Engineering an antibody Fv against an Allobacillus glutaredoxin family protein

The target is a glutaredoxin family protein from Allobacillus: MEVNILEQYDIVVYTSDNCQRSKDLLQWLDHHQLDYKEKNITADRDYLVELQDIGQFGTPTTFVGSQAILGFQPLRLKQELNLF

The starting Fv, numbered sequentially along each chain, is: VH: EVQLVQSGAEVKKPGASVKVSCKASGYPFLYSYIHWVRQAPGQGLEWIGGIGILNGVTKYRRKFQGRVTMTADTSTSTVYMELSSLRSEDTAVYYCTRLRKKGDLSWFDYWGQGTLVTVSS VL: DVQVTQSPSSLSASVGDRVTITCRSSQSLLNSSGDNLLSWYLHKPGKAPQLLIYGASNLQSGVPDRFSGSGSGTDFTLTISSLQPEDFATYYCLQTLKEPLTFGQGTKVEIK

Backbone model:
């Protein structure tokens, strides 16, 4: 399978509209100059189904590889992303 | 501050190889993307290819496929581009640059200073 | 491959002039999210290229506001509202919708 490098993301974030913690998370990622794919579950129901299928219950949820980080947890994010 | 610092100028003969380095600092290198762009004398900018640092996935422009290799050393935050079977038309300034990917947008925001590679007999 | 073509190839202008450069793509650069995958760069000999505009119209931090970008789909414009001495350079557009990434041929802005 040939990978399109423009479509590859190391960090994936599930967000929703009218969610302050989702906004705070995206601002945090932007501040740290991290690239990410945003999957807004309000905008696309398929993203909500994806999140539910992997057993997660809310937004924001951040995936770094297979690791899921529920909510906005800056210290956990720094640890998983090795940003100390 | 973001910096991309490239290795020095090279002079090569046709048929040789060149390996140019690009050392990154000031941002999360592991979760980033580095691309290479060149400019031959009197010509425009030409994309060569890129690498995703975390998993080492590469994509090359077709004309360079089989002659170019991009690698990363995460312990030194350095990307390498090696171009083999050099020809005189490979004479150019080679730039590394950071590709940003945010949402569905992508663009090059920071560039190395450039490395002149001269191929002459 | 997506082809992008700039016009003019070169132009002569004086300090203070309003300058416009166009970039035309062989296919739409508008993605399904409504974003235009086009960026603009300034390049001087002996220096690294410098990002000016991304996403067709977003001004990069630290770039003077005399630079602006507009357009959507296949037709894009870079505008310099009042040309300054440091703006004499070659300008490139770049499409990043599809690999291979492709630059326009460049527009050289020269002093009159």
């Amino acid at each position: 399978m040939e990978v399109n490098i423009l479509e590859q993301y190391d960090i994936v974030v599930y967000t929703s509209d009218n969610c302050q913690r989702s906004k705070d998370l995206l601002q945090w990622l932007d501040h740290h100059q991290l690239d990410y794919k945003e999957k807004n579950i309000t905008a696309d129901r398929d993203y909500l189904v994806e999140l539910q299928d992997i057993g997660q219950f809310g937004t924001p949820t951040t995936f770094v590889g297979s690791q899921a980080i529920l909510g906005f947890q800056p210290l956990r994010l720094k640890q998983e992303l090795n940003l100390f | 501050e973001v910096q991309l610092v490239q290795s020095g100028a090279e002079v090569k003969k046709p048929g040789a190889s060149v390996k140019v380095s690009c050392k990154a600092s000031g941002y999360p290198f592991l979760y980033s993307y580095i691309h290479w762009v060149r400019q031959a004398p009197g010509q425009g900018l030409e994309w060569i290819g890129g690498i995703g640092i975390l998993n080492g996935v590469t994509k090359y422009r077709r004309k360079f496929q089989g002659r170019v290799t991009m690698t990363a050393d995460t312990s030194t935050s350095t990307v390498y581009m090696e171009l083999s079977s050099l020809r005189s038309e490979d004479t150019a300034v080679y730039y590394c640059t950071r590709l940003r990917k945010k949402g569905d947008l992508s663009w090059f925001d920071y560039w190395g200073q450039g490395t002149l590679v001269t191929v002459s007999s | 491959d997506v082809q992008v073509t700039q016009s003019p190839s070169s132009l002569s202008a004086s300090v203070g002039d309003r300058v416009t450069i166009t970039c035309r793509s062989s296919q739409s650069l508008l993605n399904s999210s409504g974003d235009n995958l086009l960026s603009w760069y300034l390049h001087k000999p002996g220096k690294a290229p410098q990002l000016l505009i991304y996403g067709a119209s977003n001004l990069q931090s630290g770039v003077p506001d005399r630079f602006s970008g507009s357009g959507s789909g296949t037709d894009f414009t870079l505008t310099i509202s009042s040309l300054q001495p440091e703006d004499f350079a070659t300008y490139y557009c770049l499409q990043t919708l599809k690999e291979p990434l492709t630059f326009g041929q460049g527009t050289k802005v020269e002093i009159k």

All structures and binding outcomes described here come from computation, not from measurement.

The VH Arg100His + VL Glu99Trp variant, set against the starting Fv, is predicted to be a far weaker binder. Originally, VH Arg100 in CDR-H3 forms a salt bridge with target Asp35, while VL Glu99 in CDR-L3 hydrogen-bonds to the backbone of target Ile5 and Leu6. The variant cannot be placed reliably on the target, so its contacts are unknown. The starting Fv remains the parent sequence, the best design so far and the basis of the next variant.

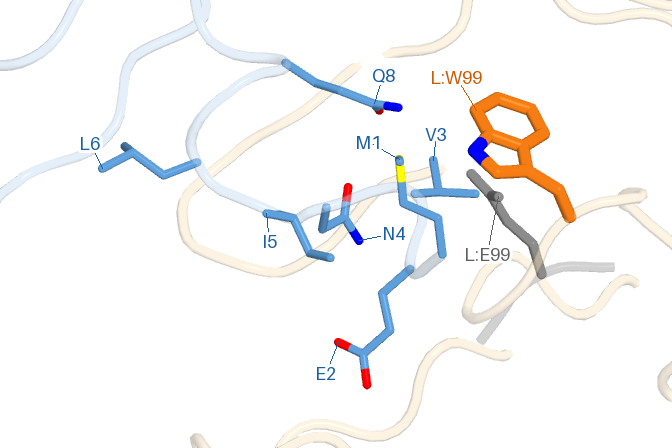
VL Glu99Trp, with the old side chain in gray, the new one in orange and target residues, including Asn4, Ile5 and Leu6, in blue. Only one of the repeated predictions is pictured each time, with dashes for its possible hydrogen bonds; only those that persist from model to model count as bonds in the text.

Next is the binder carrying VH Lys59Phe + VL Glu99Trp, which is predicted to fall far short of the parent sequence. In CDR-H2, phenylalanine still lies against target Glu2 and Ile5 but cannot keep the lysine's salt bridge to Glu2. The tryptophan also contacts Glu2, giving up the glutamate's hydrogen bonds. Either loss of polar pairing could contribute.

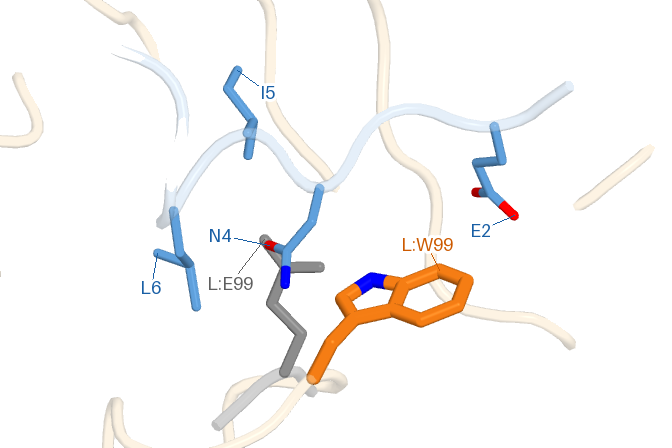
VL Glu99Trp with target Glu2, Asn4, Ile5 and Leu6.

In the VH Lys102Gly + VL Glu99Ser variant, predicted recognition of the target is about equal to that of the parent sequence, which is retained. Glycine removes a CDR-H3 salt bridge to target Asp30, and serine only grazes target Leu6. Neither that bridge nor the glutamate's hydrogen bonds seem indispensable, so bulk may have been a problem with tryptophan.

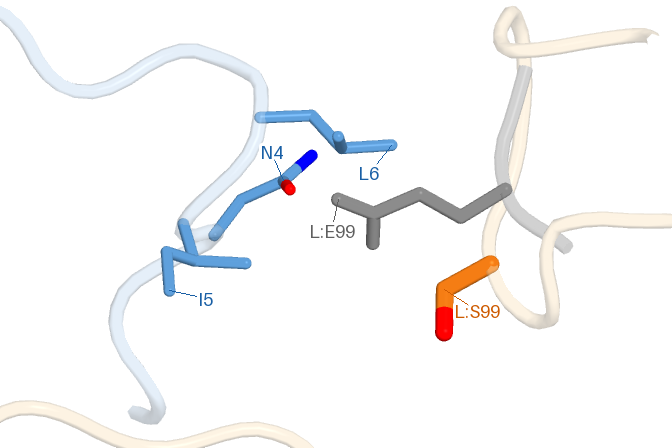
VL Glu99Ser with target Asn4, Ile5 and Leu6.

VH Asp104Ser + Trp107Phe: a better predicted binder. Serine gives up a salt bridge to target Lys37, and neither aromatic residue at VH 107 makes a lasting target contact. However, VH Arg100 gains a salt bridge to target Asp30 and a hydrogen bond to the backbone of Leu34, suggesting that CDR-H3 settles differently. The two changes cannot be credited separately, and both enter the parent sequence.

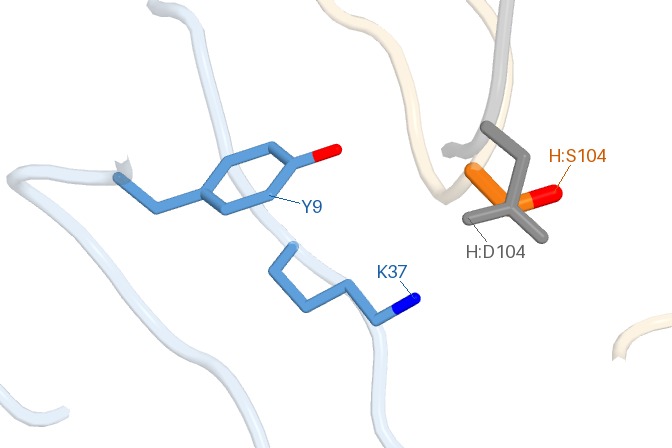
VH Asp104Ser with target Tyr9 and Lys37.

The VH Tyr33Arg + Val57Glu variant is expected to bind more weakly than this new parent sequence. In CDR-H1, arginine trades the tyrosine's hydrogen bond to the backbone of target Gln8 for salt bridges to Asp10 and Asp35. In CDR-H2, glutamate adds a hydrogen bond to target Gln8. These pairings may not repay the cost of stripping water from charged groups.

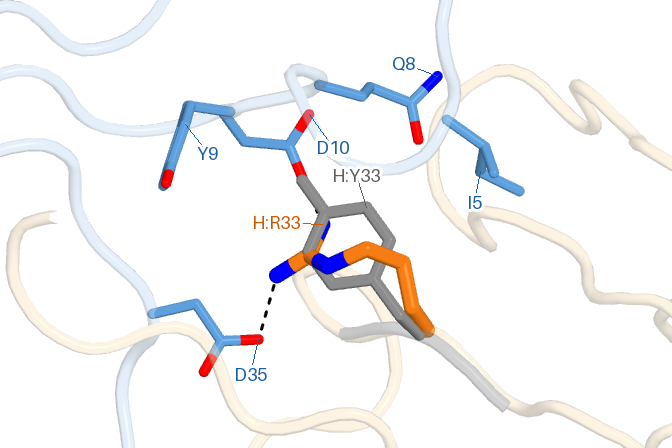
VH Tyr33Arg with target Gln8, Asp10 and Asp35.

The binder carrying VH Lys101Ser is predicted to underperform the parent sequence by a wide margin. This CDR-H3 lysine hydrogen-bonds to the backbone of target Ile5, Leu6 and Gln8. Serine preserves the main-chain bonds to target Asp35 and Tyr36 but loses those made by the lysine's tip. As a single change, it points to the value of a long side chain that delivers an amino group to backbone carbonyls.

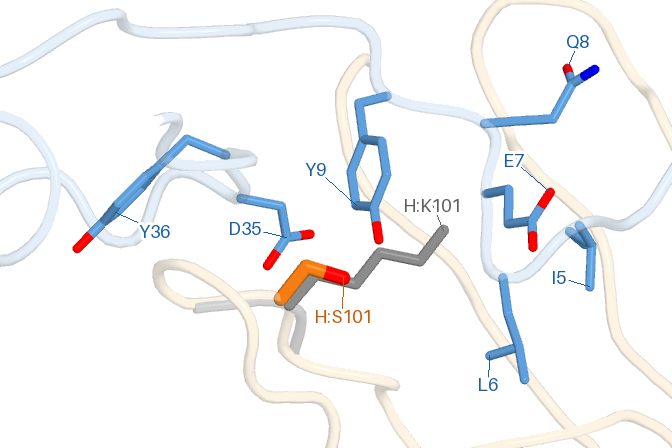
VH Lys101Ser with target Ile5, Leu6, Gln8, Asp35 and Tyr36.

In the VH Lys101Ile + Gly103Val variant, computed recognition is far poorer than in the parent sequence. No reliable bound structure emerges. Isoleucine lacks the lysine's amino group, and valine may distort CDR-H3 where the glycine pairs with the backbone of target Tyr36.

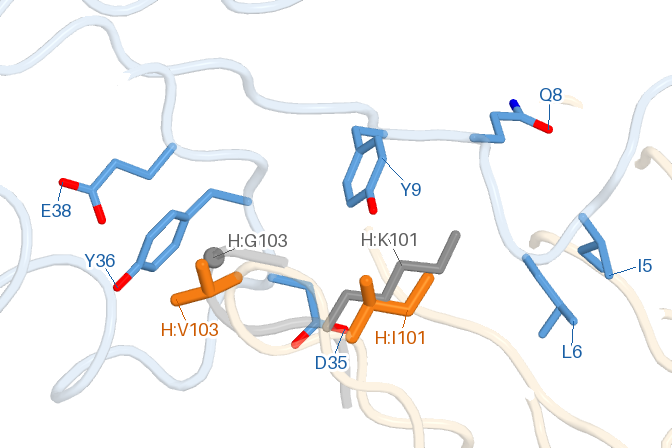
VH Lys101Ile + Gly103Val with target Ile5, Leu6, Gln8, Tyr36 and Glu38.

VH Leu54Tyr + VL Leu101Phe: a much worse predicted binder. The rings keep the leucines' partners, target Asp10 for CDR-H2 and target Leu6 for CDR-L3. Elsewhere, VH Lys101 loses its main-chain bond to target Tyr36, and VH Arg100 its bridge to target Asp30. One or both larger side chains may push the interface out of register.

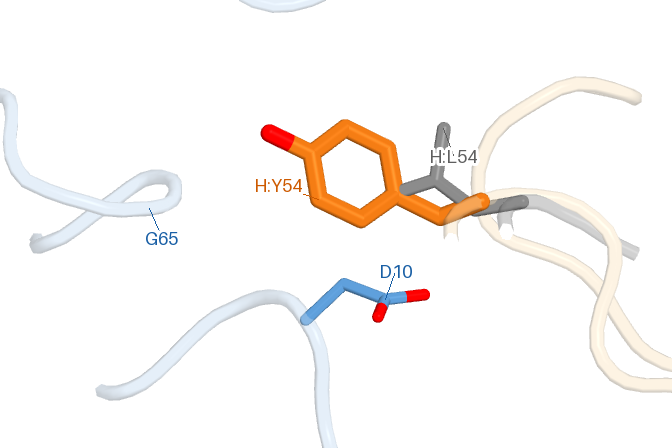
VH Leu54Tyr with target Asp10 and Gly65.

The VH Lys59Leu + VL Glu99Ile variant, compared with the parent sequence, is modelled as a weaker binder. Leucine rests on target Ile5 as the lysine does. Isoleucine keeps contact with target Leu6 but loses Asn4 and the hydrogen bonds to the target backbone. Added hydrophobicity seems a poor exchange at this pair of positions.

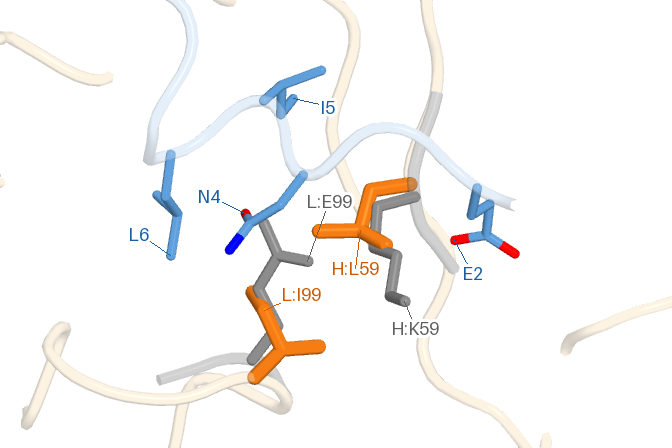
VH Lys59Leu + VL Glu99Ile with target Glu2, Asn4, Ile5 and Leu6.

The binder carrying VH Gly52Thr + Lys59Met is expected to underperform the parent sequence. Methionine reaches target Leu6 as well as Ile5, while threonine only brushes Ile5 and Asp10. Meanwhile, VH Tyr33 loses its bond to the target Gln8 backbone, and VH Arg100 its bridge to target Asp30. These losses may outweigh the contacts gained.

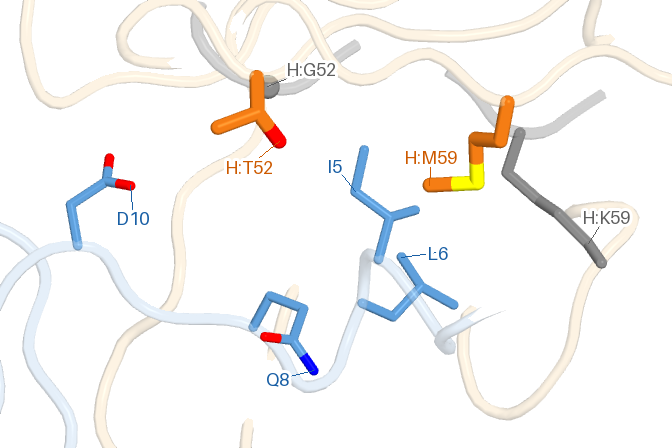
VH Gly52Thr + Lys59Met with target Ile5, Leu6, Gln8 and Asp10.

In the VH Asn55Asp + Lys102Arg variant, predicted recognition is poorer than in the parent sequence. The CDR-H2 aspartate gains a hydrogen bond to target Gln8, and arginine keeps the bridge to target Asp30. However, VH Arg100 loses its own bridge to Asp30, and VH Lys101 its bond to the target Leu6 backbone. The two arginines may compete for one carboxylate.

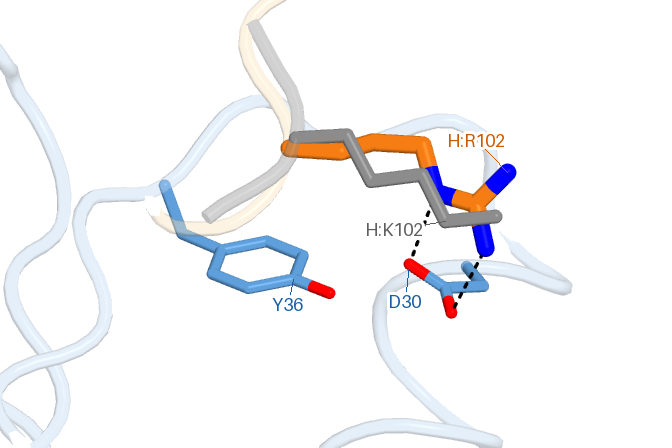
VH Lys102Arg with target Asp30 and Tyr36.

VH Leu54Arg + VL Ser33Ala: essentially no change in predicted binding. Arginine stays against target Asp10 and adds a salt bridge to it, while the CDR-L1 alanine loses only a glancing contact with target Lys37. The extra charge pair brings no evident net benefit, and the parent sequence stands.

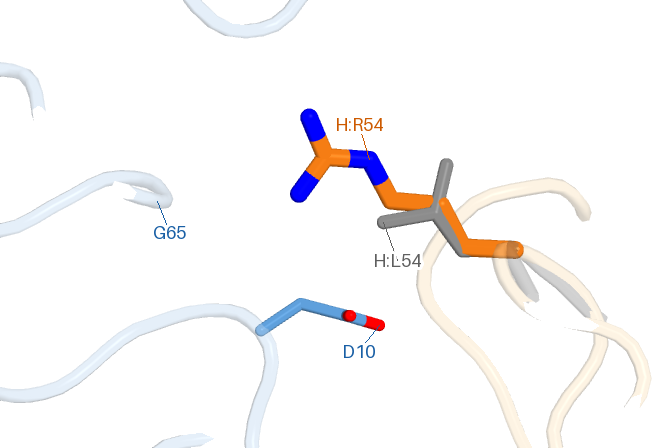
VH Leu54Arg with target Asp10 and Gly65.

The VH Arg98Asn variant, set against the parent sequence, is predicted to be a roughly equivalent binder and is not adopted. At the base of CDR-H3, the hydrogen bond to target Gln33 disappears. VH Arg100 also loses its bridge to target Asp30, but bonds to the Gln33 backbone, and VH Tyr33 gains a bond to target Asp10. Such rearrangements may compensate.

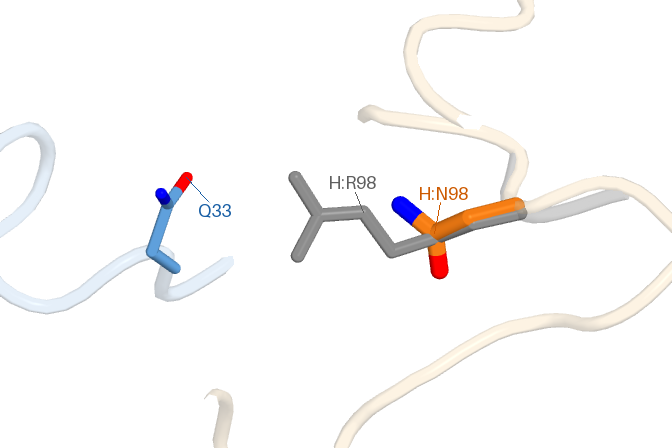
VH Arg98Asn with target Gln33.

Next is the binder carrying VH Tyr31Ala + Ser32Arg, which falls far below the parent sequence in computed binding. The CDR-H1 tyrosine lies against target Asp10 and Leu81, whereas alanine scarcely reaches the surface. Arginine adds a salt bridge to target Asp35, but VH Arg98 and VH Arg100 lose bonds to target Gln33 and Asp30, respectively. Both the missing ring and crowding by arginine are plausible causes.

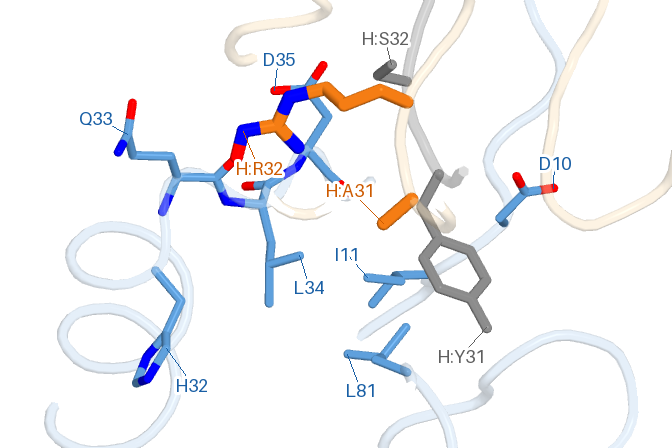
VH Tyr31Ala + Ser32Arg with target Asp10, Gln33, Leu34, Asp35 and Leu81.

In the VH Tyr27His + Tyr31Met variant, recognition is predicted to be far poorer than in the parent sequence. Histidine replaces packing against target Gln33 with a bond to its backbone, and methionine contacts target Ile11, Val64 and Leu81. VH Arg100 loses its bonds to target Asp30 and Leu34. These mixed shifts do not readily explain so large a drop, although removal of the VH Tyr31 ring again accompanies one.

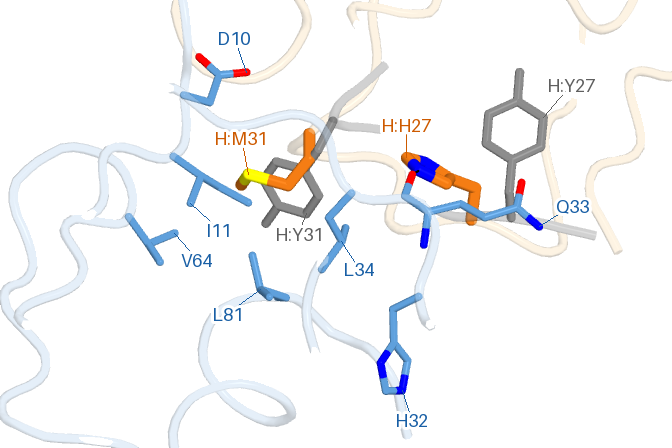
VH Tyr27His + Tyr31Met with target Ile11, Gln33, Val64 and Leu81.

VH Ser106Asp: a better predicted binder, and the new parent sequence. Both residues at this CDR-H3 position only graze target Leu6, so direct contact does not explain the gain. Elsewhere, VH Tyr33 adds packing against target Gln8 and a hydrogen bond to Asp10, and framework VH Val2 meets target Gln33. The aspartate may act indirectly, perhaps by steadying its strongly basic loop.

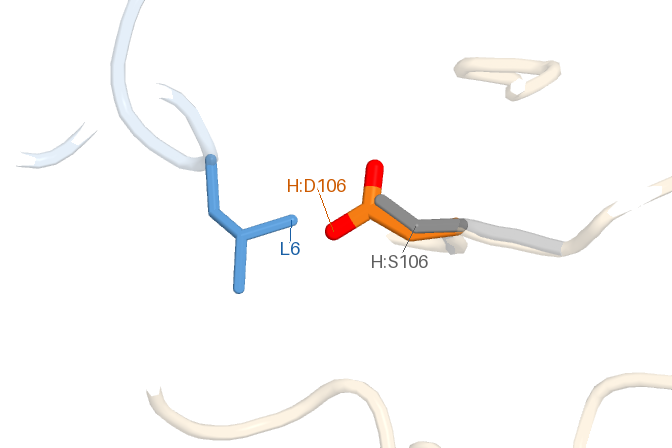
VH Ser106Asp with target Leu6.

The VH Gly56Arg variant is expected to bind about as well as the parent sequence. Neither residue at this CDR-H2 position makes a persistent target contact, so the added charge probably faces solvent. The change is not kept.

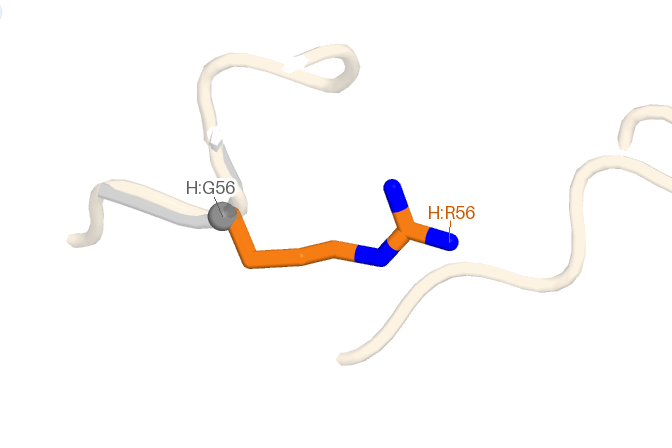
VH Gly56Arg, with no target residue near enough to be drawn.

The binder carrying VH Gly52Ser roughly matches the parent sequence in predicted binding. Glycine only brushes target Ile5, whereas serine rests against target Gln8, which also gains a hydrogen bond from VH Asn55. A small side chain appears to fit here without adding much, and the parent sequence is retained.

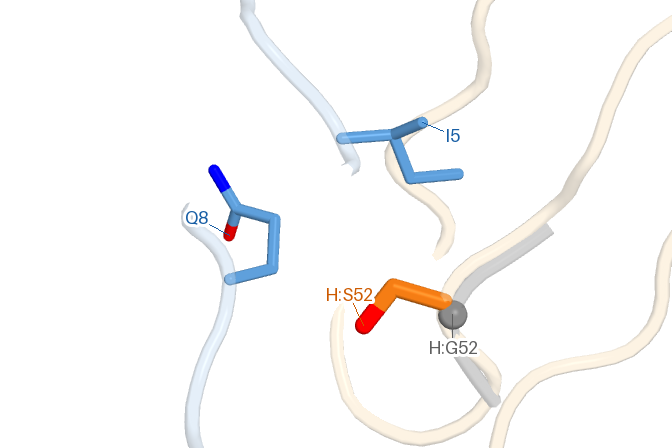
VH Gly52Ser with target Ile5 and Gln8.

The best design overall carries VH Asp104Ser + Ser106Asp + Trp107Phe and is predicted to bind far better than the starting Fv, with a confidently modelled interface. Its sequence is: VH: EVQLVQSGAEVKKPGASVKVSCKASGYPFLYSYIHWVRQAPGQGLEWIGGIGILNGVTKYRRKFQGRVTMTADTSTSTVYMELSSLRSEDTAVYYCTRLRKKGSLDFFDYWGQGTLVTVSS VL: DVQVTQSPSSLSASVGDRVTITCRSSQSLLNSSGDNLLSWYLHKPGKAPQLLIYGASNLQSGVPDRFSGSGSGTDFTLTISSLQPEDFATYYCLQTLKEPLTFGQGTKVEIK

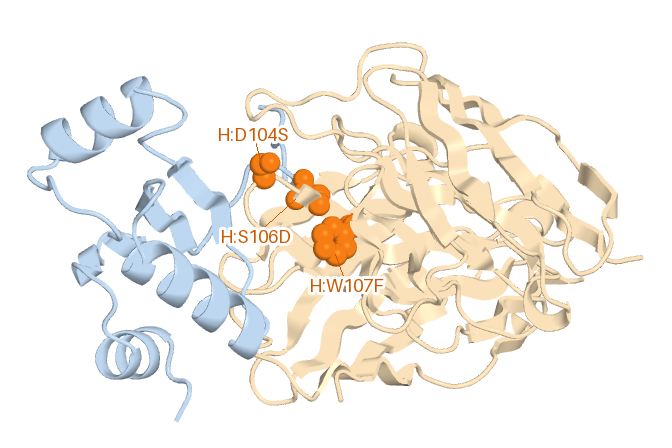
The final complex, with the target in pale blue, the binder in pale orange and the side chains of VH Ser104, Asp106 and Phe107 as orange spheres.

The predictions favor a binder that satisfies the target's exposed backbone. The clearest requirement is lysine at VH 101, reaching target Ile5, Leu6 and Gln8. Beside it, VH Gly103 pairs with the main chain of target Tyr36 and Glu38, and VH Arg100 offers positive charge to target Asp30 and Asp35. The results also support tyrosine at VH 31, against target Leu81, and at VH 33, bonding to target Gln8 and Asp10. Near the target's N-terminus, they favor lysine at VH 59 and glutamate at VL 99, where serine also seems tolerated. Except for VH Lys101, these preferences rest on paired changes.

The predicted gains come from CDR-H3 positions that hardly touch the target: VH Ser104 together with VH Phe107, and VH Asp106. The predictions disfavor large hydrophobic replacements at VH 59 and VL 99, and aromatic rings introduced together at VH 54 and VL 101. They also give no reason to add salt bridges for their own sake, since no variant with a new arginine improves on its parent sequence.